# Substitutions in a nanobody against a Parabacteroides monooxygenase family protein

The target, a monooxygenase family protein from Parabacteroides or possibly one domain of it: MKKHFCQTALLSVVFLLFNHPLSIAEEADRLVIITAKLFVKDEYKEAFKQRVQPLIEATRKEEGCLRYEFYQDASDPTIFFFYEVYKNPEAQTFHGRQTYLEEFKQDRKVMLKQPPVTTIYDATQRK

The starting nanobody: QVQLQESGGGLVQPGGSLRLSCAASGTISSFSVMGWYRQAPGKERELVASIIGGPYTKYAESVEGRFTISRDNVKNTLYLQMNSLKPEDTAMYYCRDDTRDSWGQGTQVTVSS

Modelled complex:
Amino acid sequence: MKKHFCQTALLSVVFLLFNHPLSIAEEADRLVIITAKLFVKDEYKEAFKQRVQPLIEATRKEEGCLRYEFYQDASDPTIFFFYEVYKNPEAQTFHGRQTYLEEFKQDRKVMLKQPPVTTIYDATQRK
Amino acid sequence: QVQLQESGGGLVQPGGSLRLSCAASGTISSFSVMGWYRQAPGKERELVASIIGGPYTKYAESVEGRFTISRDNVKNTLYLQMNSLKPEDTAMYYCRDDTRDSWGQGTQVTVSS
Repeated sequence: MKKHFCQTALLSVVFLLFNHPLSIAEEADRLVIITAKLFVKDEYKEAFKQRVQPLIEATRKEEGCLRYEFYQDASDPTIFFFYEVYKNPEAQTFHGRQTYLEEFKQDRKVMLKQPPVTTIYDATQRK
Repeated sequence: QVQLQESGGGLVQPGGSLRLSCAASGTISSFSVMGWYRQAPGKERELVASIIGGPYTKYAESVEGRFTISRDNVKNTLYLQMNSLKPEDTAMYYCRDDTRDSWGQGTQVTVSS
């Protein structure tokens, strides 16, 4: 742990030996999965479904977005769910900065009964 | 910040009609929930009508069938057509962007006498 090879060794002598991109390779293997559950006021459930469509379309064009899926609960039509998969943390950060996401978050505020429940996972697909 | 400005209020006889307009100083998202509210003296401000996108409208029971909300996204203008006006419709009418919590200054509608 404390093998700070680390920072101190960098100083003067060893620029020849420390040029392997180990950390980059490790990050490239890590998917980011986001799940978000949304609770919509009954009077807005149809408008909400319509509002989500341009968000889905724009997000699916992102190079780093591997999946962007939207579901409505079968038992309670006011509950909705997003399932999102990004190829790495940088791709998820890129999605988070898009103006169409910001606009969606602003537009949905009046439609929600309560704040969304969002969970973020770092993941590796098995097999 | 987008500013909202109402117009079209005035004095009208019972059974008459007025059309209110709400001009926005810039582009309003087509998915903003926009609304007309009214406040009569001594009463709380109440929702009259709201619209989101083109097809989704909602009206207070007291005005349904008489009032029509609409919007023109090219002109960034919200409208309220008020027909068959009654004395109880007398109030200050406000335009609001519900989504961004932005209000206009209001326009007075007076029905009767």

The site is a helical surface formed by target residues between Glu43 and Arg51 and between Glu103 and Met111. Numbering runs sequentially along each chain and follows no antibody scheme.

All structures and binding outcomes here come from a prediction model, not from experiments. Each candidate carries substitutions in the nanobody and is compared with the baseline, the best design so far.

## 1. S29T and S32L

Q: Ser29 and Ser32 lie in CDR1 of the starting nanobody, which the model cannot place reliably on the target. Do S29T and S32L improve predicted binding?

A: No, they make it worse. Both add bulk, but this candidate also lacks a reliable placement, so no contacts explain the drop. The baseline stays.

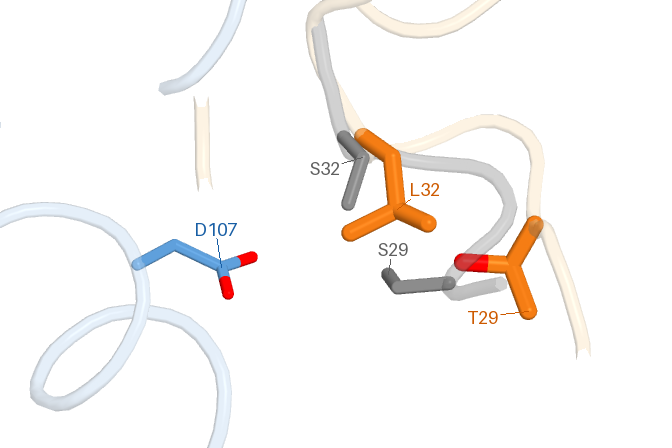
S29T and S32L near target Asp107, with old side chains in gray, new ones in orange and target residues in blue. Each close-up shows one of several predicted models, with close polar atoms joined by dashes; the text goes by what most predictions agree on, which may be fewer bonds.

## 2. F31Y and T99S

Q: Phe31 in CDR1 and Thr99 in CDR3 have no dependable contacts. Say what F31Y and T99S do to the modelled interaction.

A: They tighten it, and a definite pose emerges. Tyr31 rests against target Arg51, Pro54 and Asp107, while Ser99 lies against Asp107 and hydrogen-bonds to its backbone. A polar ring and a small hydroxyl side chain plausibly suit this charged patch, though their contributions cannot be separated here. This candidate becomes the baseline.

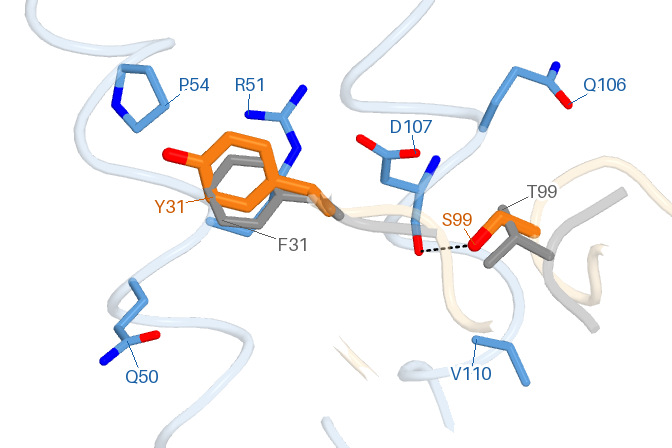
F31Y and T99S with target Arg51, Pro54, Asp107 and neighbors.

## 3. Y31P and D98N

Q: Tyr31 contacts target Arg51, Pro54 and Asp107, and Asp98 in CDR3 contacts target Val110. Is the Y31P, D98N variant a weaker or stronger partner in the prediction?

A: Much weaker, it appears, with no dependable pose. Proline removes the aromatic ring and constrains the backbone, a likely cause, but Asn98 may share the blame. Neither is kept.

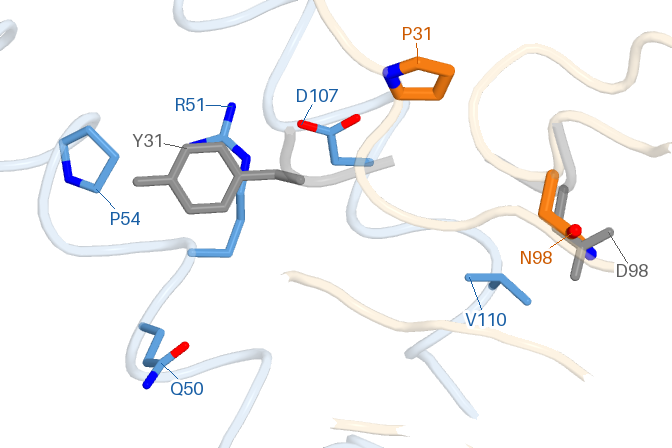
Y31P and D98N laid onto the baseline pose, near target Arg51, Pro54, Asp107 and Val110.

## 4. G54T

Q: Gly54 in CDR2 makes no lasting contact with the target. Does G54T improve predicted binding?

A: No, it's roughly neutral. Thr54 also stays clear of the target, which probably explains the tolerance. Nanobody Tyr31 trades target Pro54 for Gln50, and the baseline is unchanged.

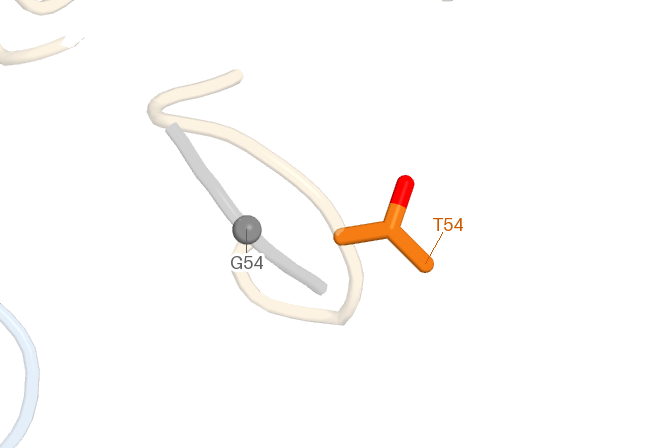
G54T, with no target residue close enough to draw.

## 5. Y31D and K58D

Q: Tyr31 lies against target Arg51, Pro54 and Asp107, and Lys58 in CDR2 forms a salt bridge with target Glu43. Say what Y31D and K58D do to the modelled interaction.

A: They loosen it greatly, and the pose becomes uncertain. In the baseline arrangement, Asp31 would sit near target Asp107 and Asp58 near target Glu43. Repulsion at either place could be responsible, as could the missing ring. Both are dropped.

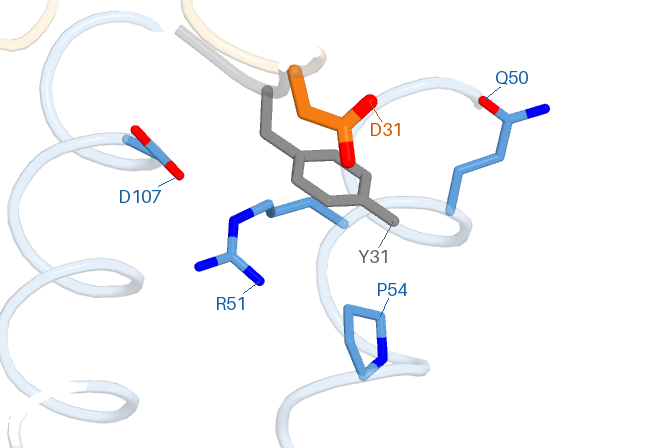
Y31D laid onto the baseline pose, near target Gln50, Arg51, Pro54 and Asp107.

## 6. S99Y

Q: Ser99 nestles against target Asp107 and hydrogen-bonds to its backbone. Is the S99Y variant a weaker or stronger predicted partner?

A: Far weaker, it appears, and no clear placement survives. Tyrosine retains a hydroxyl but holds it beyond a large ring, probably too bulky for such a close approach to the helix. Ser99 stays.

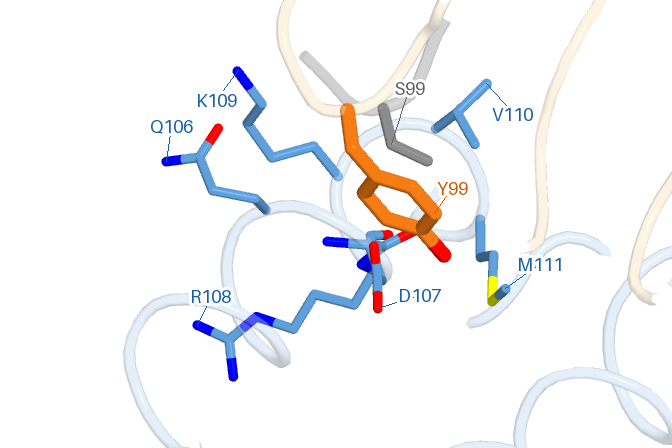
S99Y laid onto the baseline pose, beside target Gln106 through Met111.

## 7. Y31R

Q: Tyr31 spans target Arg51, Pro54 and Asp107. Does Y31R improve predicted binding?

A: No, it makes binding far worse, leaving no trustworthy pose. Arginine might pair with target Asp107, but it also brings positive charge toward Arg51 and gives up the aromatic ring. This lone substitution suggests that Tyr31 matters in its own right, and the baseline keeps it.

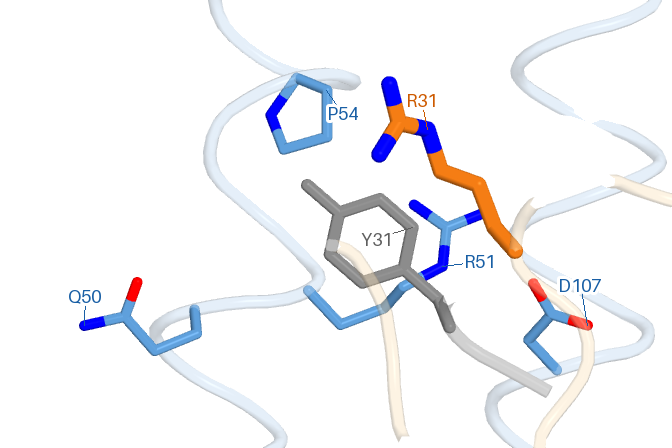
Y31R with target Gln50, Arg51, Pro54 and Asp107.

## 8. G53P and Y56F

Q: In CDR2, Gly53 has no consistent target contact, while Tyr56 lies across target Glu46, Ala47 and Gln50. Say what G53P and Y56F do to the modelled interaction.

A: Nothing notable; the interaction holds. Pro53 grazes target Ala47, and Phe56 keeps only the contact with Glu46. The retained ring may be enough here, or the substitutions may offset each other. Neither is carried forward.

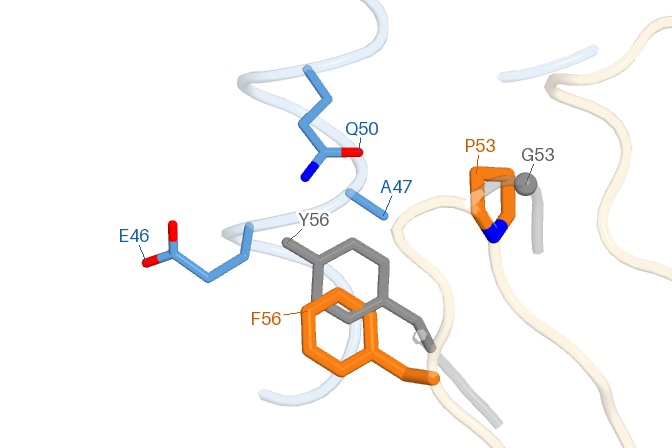
Y56F and G53P with target Glu46, Ala47 and Gln50.

## 9. I52V

Q: Ile52 in CDR2 leans on target Tyr44. Is the I52V variant a weaker or stronger partner in the model?

A: Stronger, it appears. Val52 contacts both target Tyr44 and Ala47, and nanobody Tyr31 moves from target Pro54 to Gln50. A slightly shorter hydrophobic side chain may let the loop settle closer to the helix. I52V joins the baseline.

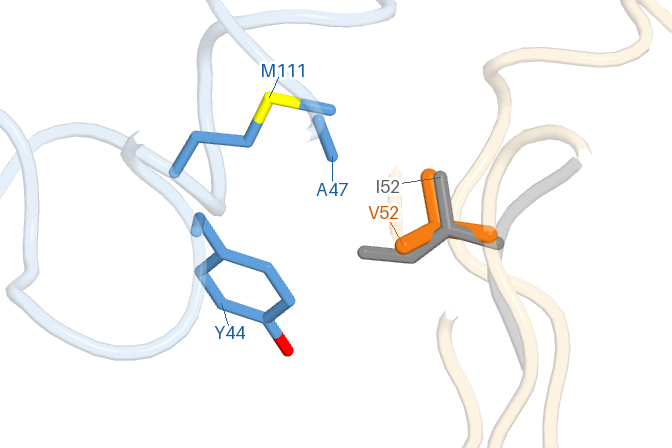
I52V with target Tyr44, Ala47 and Met111.

## 10. V33L and Y56F

Q: Val33 in CDR1 touches target Tyr44 and Val110. Tyr56 covers target Glu46, Ala47 and Gln50, and now hydrogen-bonds to Gln50. Do V33L and Y56F improve predicted binding?

A: No, they make it worse. Both new residues keep the same neighbors, but Phe56 cannot form the hydrogen bond, and nanobody Val52 loses target Tyr44 and Ala47. Either the missing hydroxyl or crowding by leucine could be responsible. The baseline stands.

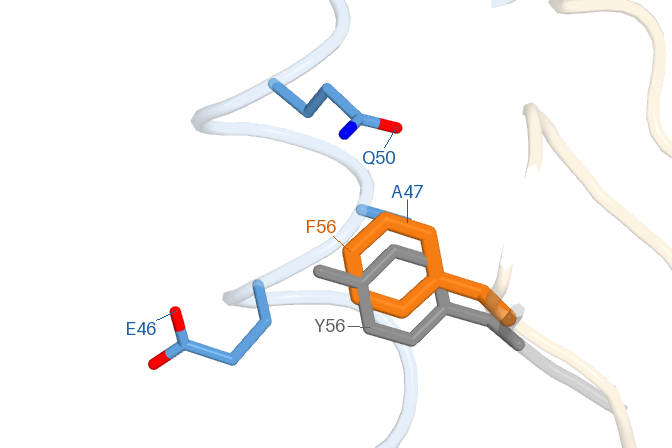
Y56F with target Glu46, Ala47 and Gln50.

## 11. G54F and S99Q

Q: Gly54 has no steady partner, and in this baseline Ser99 only brushes target Gln106, Asp107, Lys109 and Val110. Say what G54F and S99Q do to the modelled interaction.

A: They loosen it severely, and the model no longer settles on a pose. Position 54 tolerates threonine whereas position 99 rejects tyrosine, so the longer Gln99 is the likelier cause, although Phe54 is not cleared. Both are discarded.

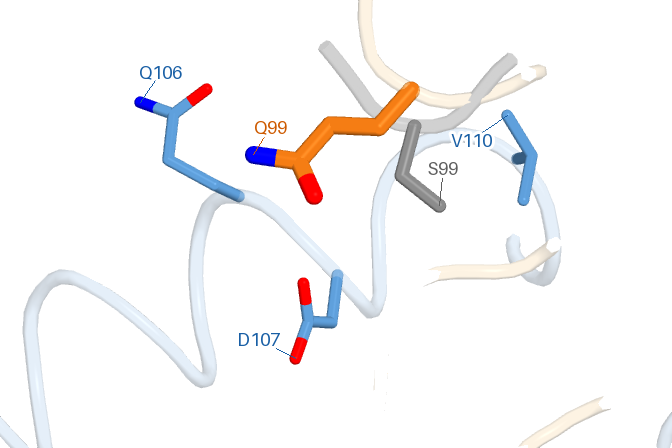
S99Q with target Gln106, Asp107 and Val110.

## 12. D98M

Q: Asp98 makes only glancing contact with target Val110. Is the D98M variant a weaker or stronger predicted partner?

A: Stronger, it appears. Met98 touches target Val110 just as lightly, but nanobody Val33 gains a contact with target Met111. The direct contact explains little; replacing a charge with a flexible nonpolar chain may suit this hydrophobic patch. D98M is carried forward.

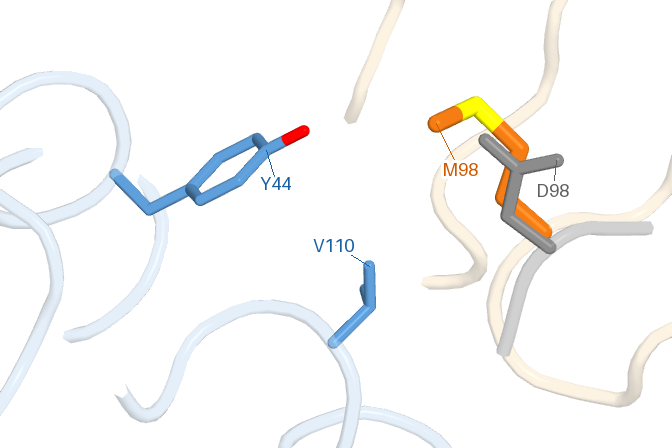
D98M with target Tyr44 and Val110.

## 13. S50W and P55R

Q: In CDR2, Ser50 just reaches target Tyr44, and Pro55 has no regular contact. Do S50W and P55R improve predicted binding?

A: Yes. Trp50 lies against target Glu43 and Tyr44, and Arg55 skims target Gln50, while nanobody Val52 gives up Tyr44. The broad indole ring probably covers surface that serine leaves open, but neither substitution is tested alone. Both enter the baseline.

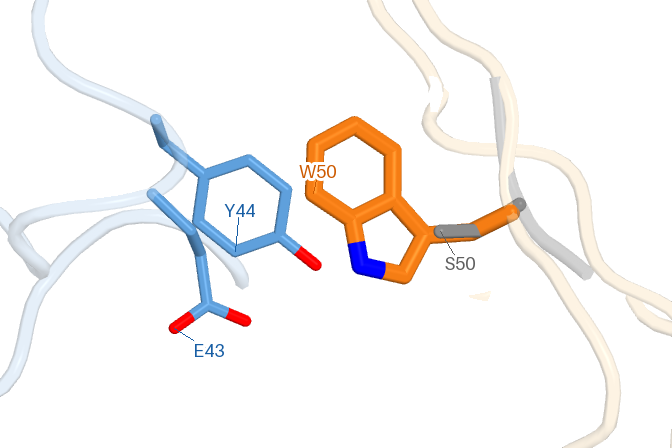
S50W with target Glu43 and Tyr44.

## 14. M98V and S99H

Q: Met98 now rests on target Val110, and Ser99 sits against target Asp107, hydrogen-bonded to its backbone. Say what M98V and S99H do to the modelled interaction.

A: They loosen it sharply, and the placement becomes unreliable. Histidine fits the pattern of larger residues faring poorly at position 99, though the shorter, branched Val98 could also contribute. Neither is adopted.

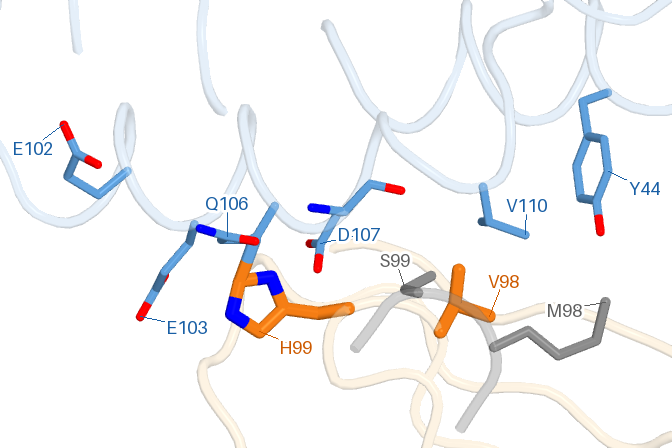
S99H and M98V with target Tyr44, Asp107, Val110 and neighbors.

## 15. V33R

Q: Val33 sits against target Tyr44 and Val110. Is the V33R variant a weaker or stronger partner in the prediction?

A: Much weaker, it appears, with no credible pose. A long, charged side chain probably cannot fit the nonpolar space that valine occupies. Val33 remains.

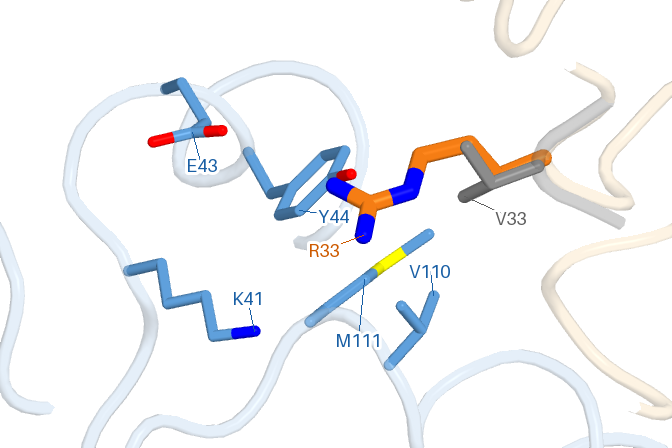
V33R laid onto the baseline pose, near target Glu43, Tyr44, Val110 and Met111.

## 16. Y56L

Q: Tyr56 lies over target Glu46, Ala47 and Gln50, with a hydrogen bond to Gln50. Does Y56L improve predicted binding?

A: No, it makes binding far worse. Leu56 reaches the same residues without the hydrogen bond, and nanobody Tyr31 slips from target Gln50 to Pro54. Both Phe56 candidates suffer less, suggesting that the flat ring matters beyond its hydroxyl, although they carry other substitutions too. Tyr56 is retained.

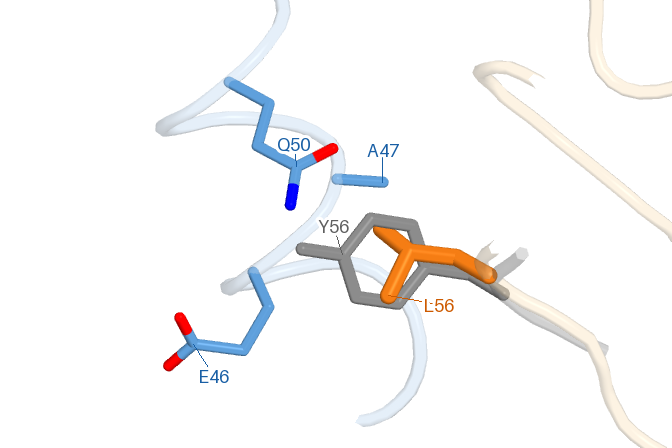
Y56L with target Glu46, Ala47 and Gln50.

## 17. Y31H and R55L

Q: Tyr31 hydrogen-bonds to target Gln50 and contacts Gln50, Arg51 and Asp107, while Arg55 grazes Gln50. Say what Y31H and R55L do to the modelled interaction.

A: They loosen it greatly. His31 lies against target Arg51 and Pro54, with a backbone hydrogen bond to Arg51, but leaves Gln50 and Asp107. Leu55 makes no lasting contact, and nanobody Tyr56 loses its hydrogen bond to target Gln50. The bonding around Gln50 seems to unravel, through either substitution or both. The baseline holds.

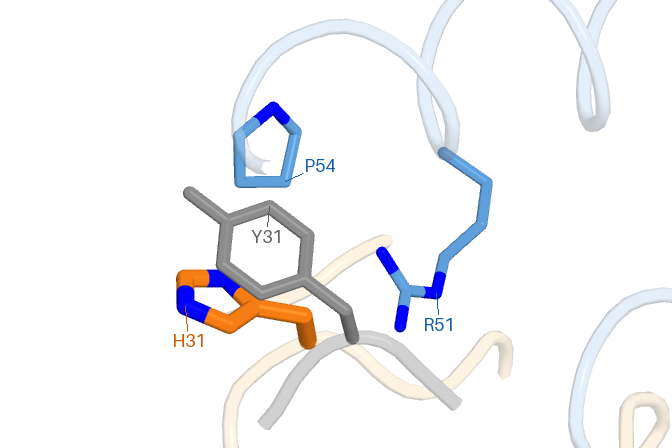
Y31H with target Arg51 and Pro54.

## 18. S99T

Q: Ser99 touches target Asp107 and hydrogen-bonds to its backbone. Is the S99T variant a weaker or stronger predicted partner?

A: Far weaker, it appears. Thr99 still touches target Asp107, but the hydrogen bond disappears and the nanobody shifts. Its Ser29 loses a hydrogen bond to Asp107, and its Tyr31 leaves target Gln50 and Asp107 for Pro54. New contacts with target Ala47 and Glu46 do not compensate. Even an added methyl group seems too much, which suggests that T99S contributes to the gain in candidate 2. Ser99 stays.

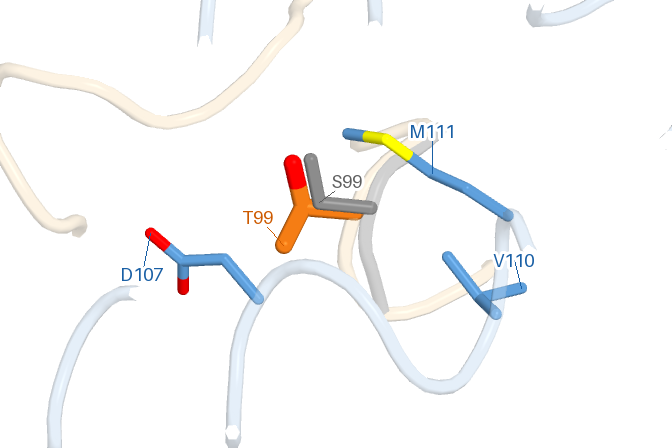
S99T with target Asp107, Val110 and Met111.

## The best design

Candidate 13 is the best overall, carrying F31Y, S50W, I52V, P55R, D98M and T99S. It is predicted to bind far better than the starting nanobody, with moderate confidence in the modelled interface.

Its sequence: QVQLQESGGGLVQPGGSLRLSCAASGTISSYSVMGWYRQAPGKERELVAWIVGGRYTKYAESVEGRFTISRDNVKNTLYLQMNSLKPEDTAMYYCRDMSRDSWGQGTQVTVSS

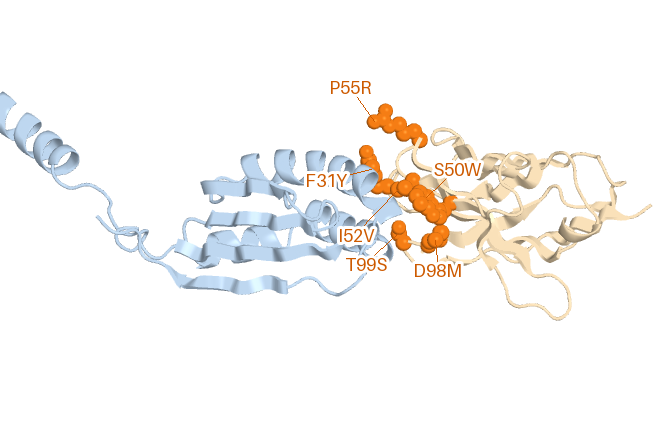
The whole final complex, with the target in pale blue, the nanobody in pale orange and side chains that differ from the start as orange spheres.

## What this target wants from a binder

Around target Asp107, the predictions favor close polar contacts: nanobody Ser99 hydrogen-bonds to its backbone, Ser29 also hydrogen-bonds to it, and Arg100 forms a salt bridge. Position 99 appears to need serine's small hydroxyl side chain. Arg100 is never varied, so its importance is inferred from the model's structure alone.

Around target Gln50, the predictions favor tyrosine at nanobody positions 31 and 56, each supplying a broad ring and a hydrogen bond.

Along target Tyr44, Ala47 and Val110, they favor nonpolar side chains on the nanobody: compact valines at 33 and 52, and methionine at 98. Nanobody Trp50, which arrives together with Arg55, covers target Glu43 and Tyr44, while Lys58 pairs with the charge of Glu43.

The predictions argue against anything larger than serine at nanobody position 99, arginine at 31 or 33, and leucine at 56. Proline, aspartate or histidine at 31 and aspartate at 58 also look risky, though each is tried only alongside another substitution.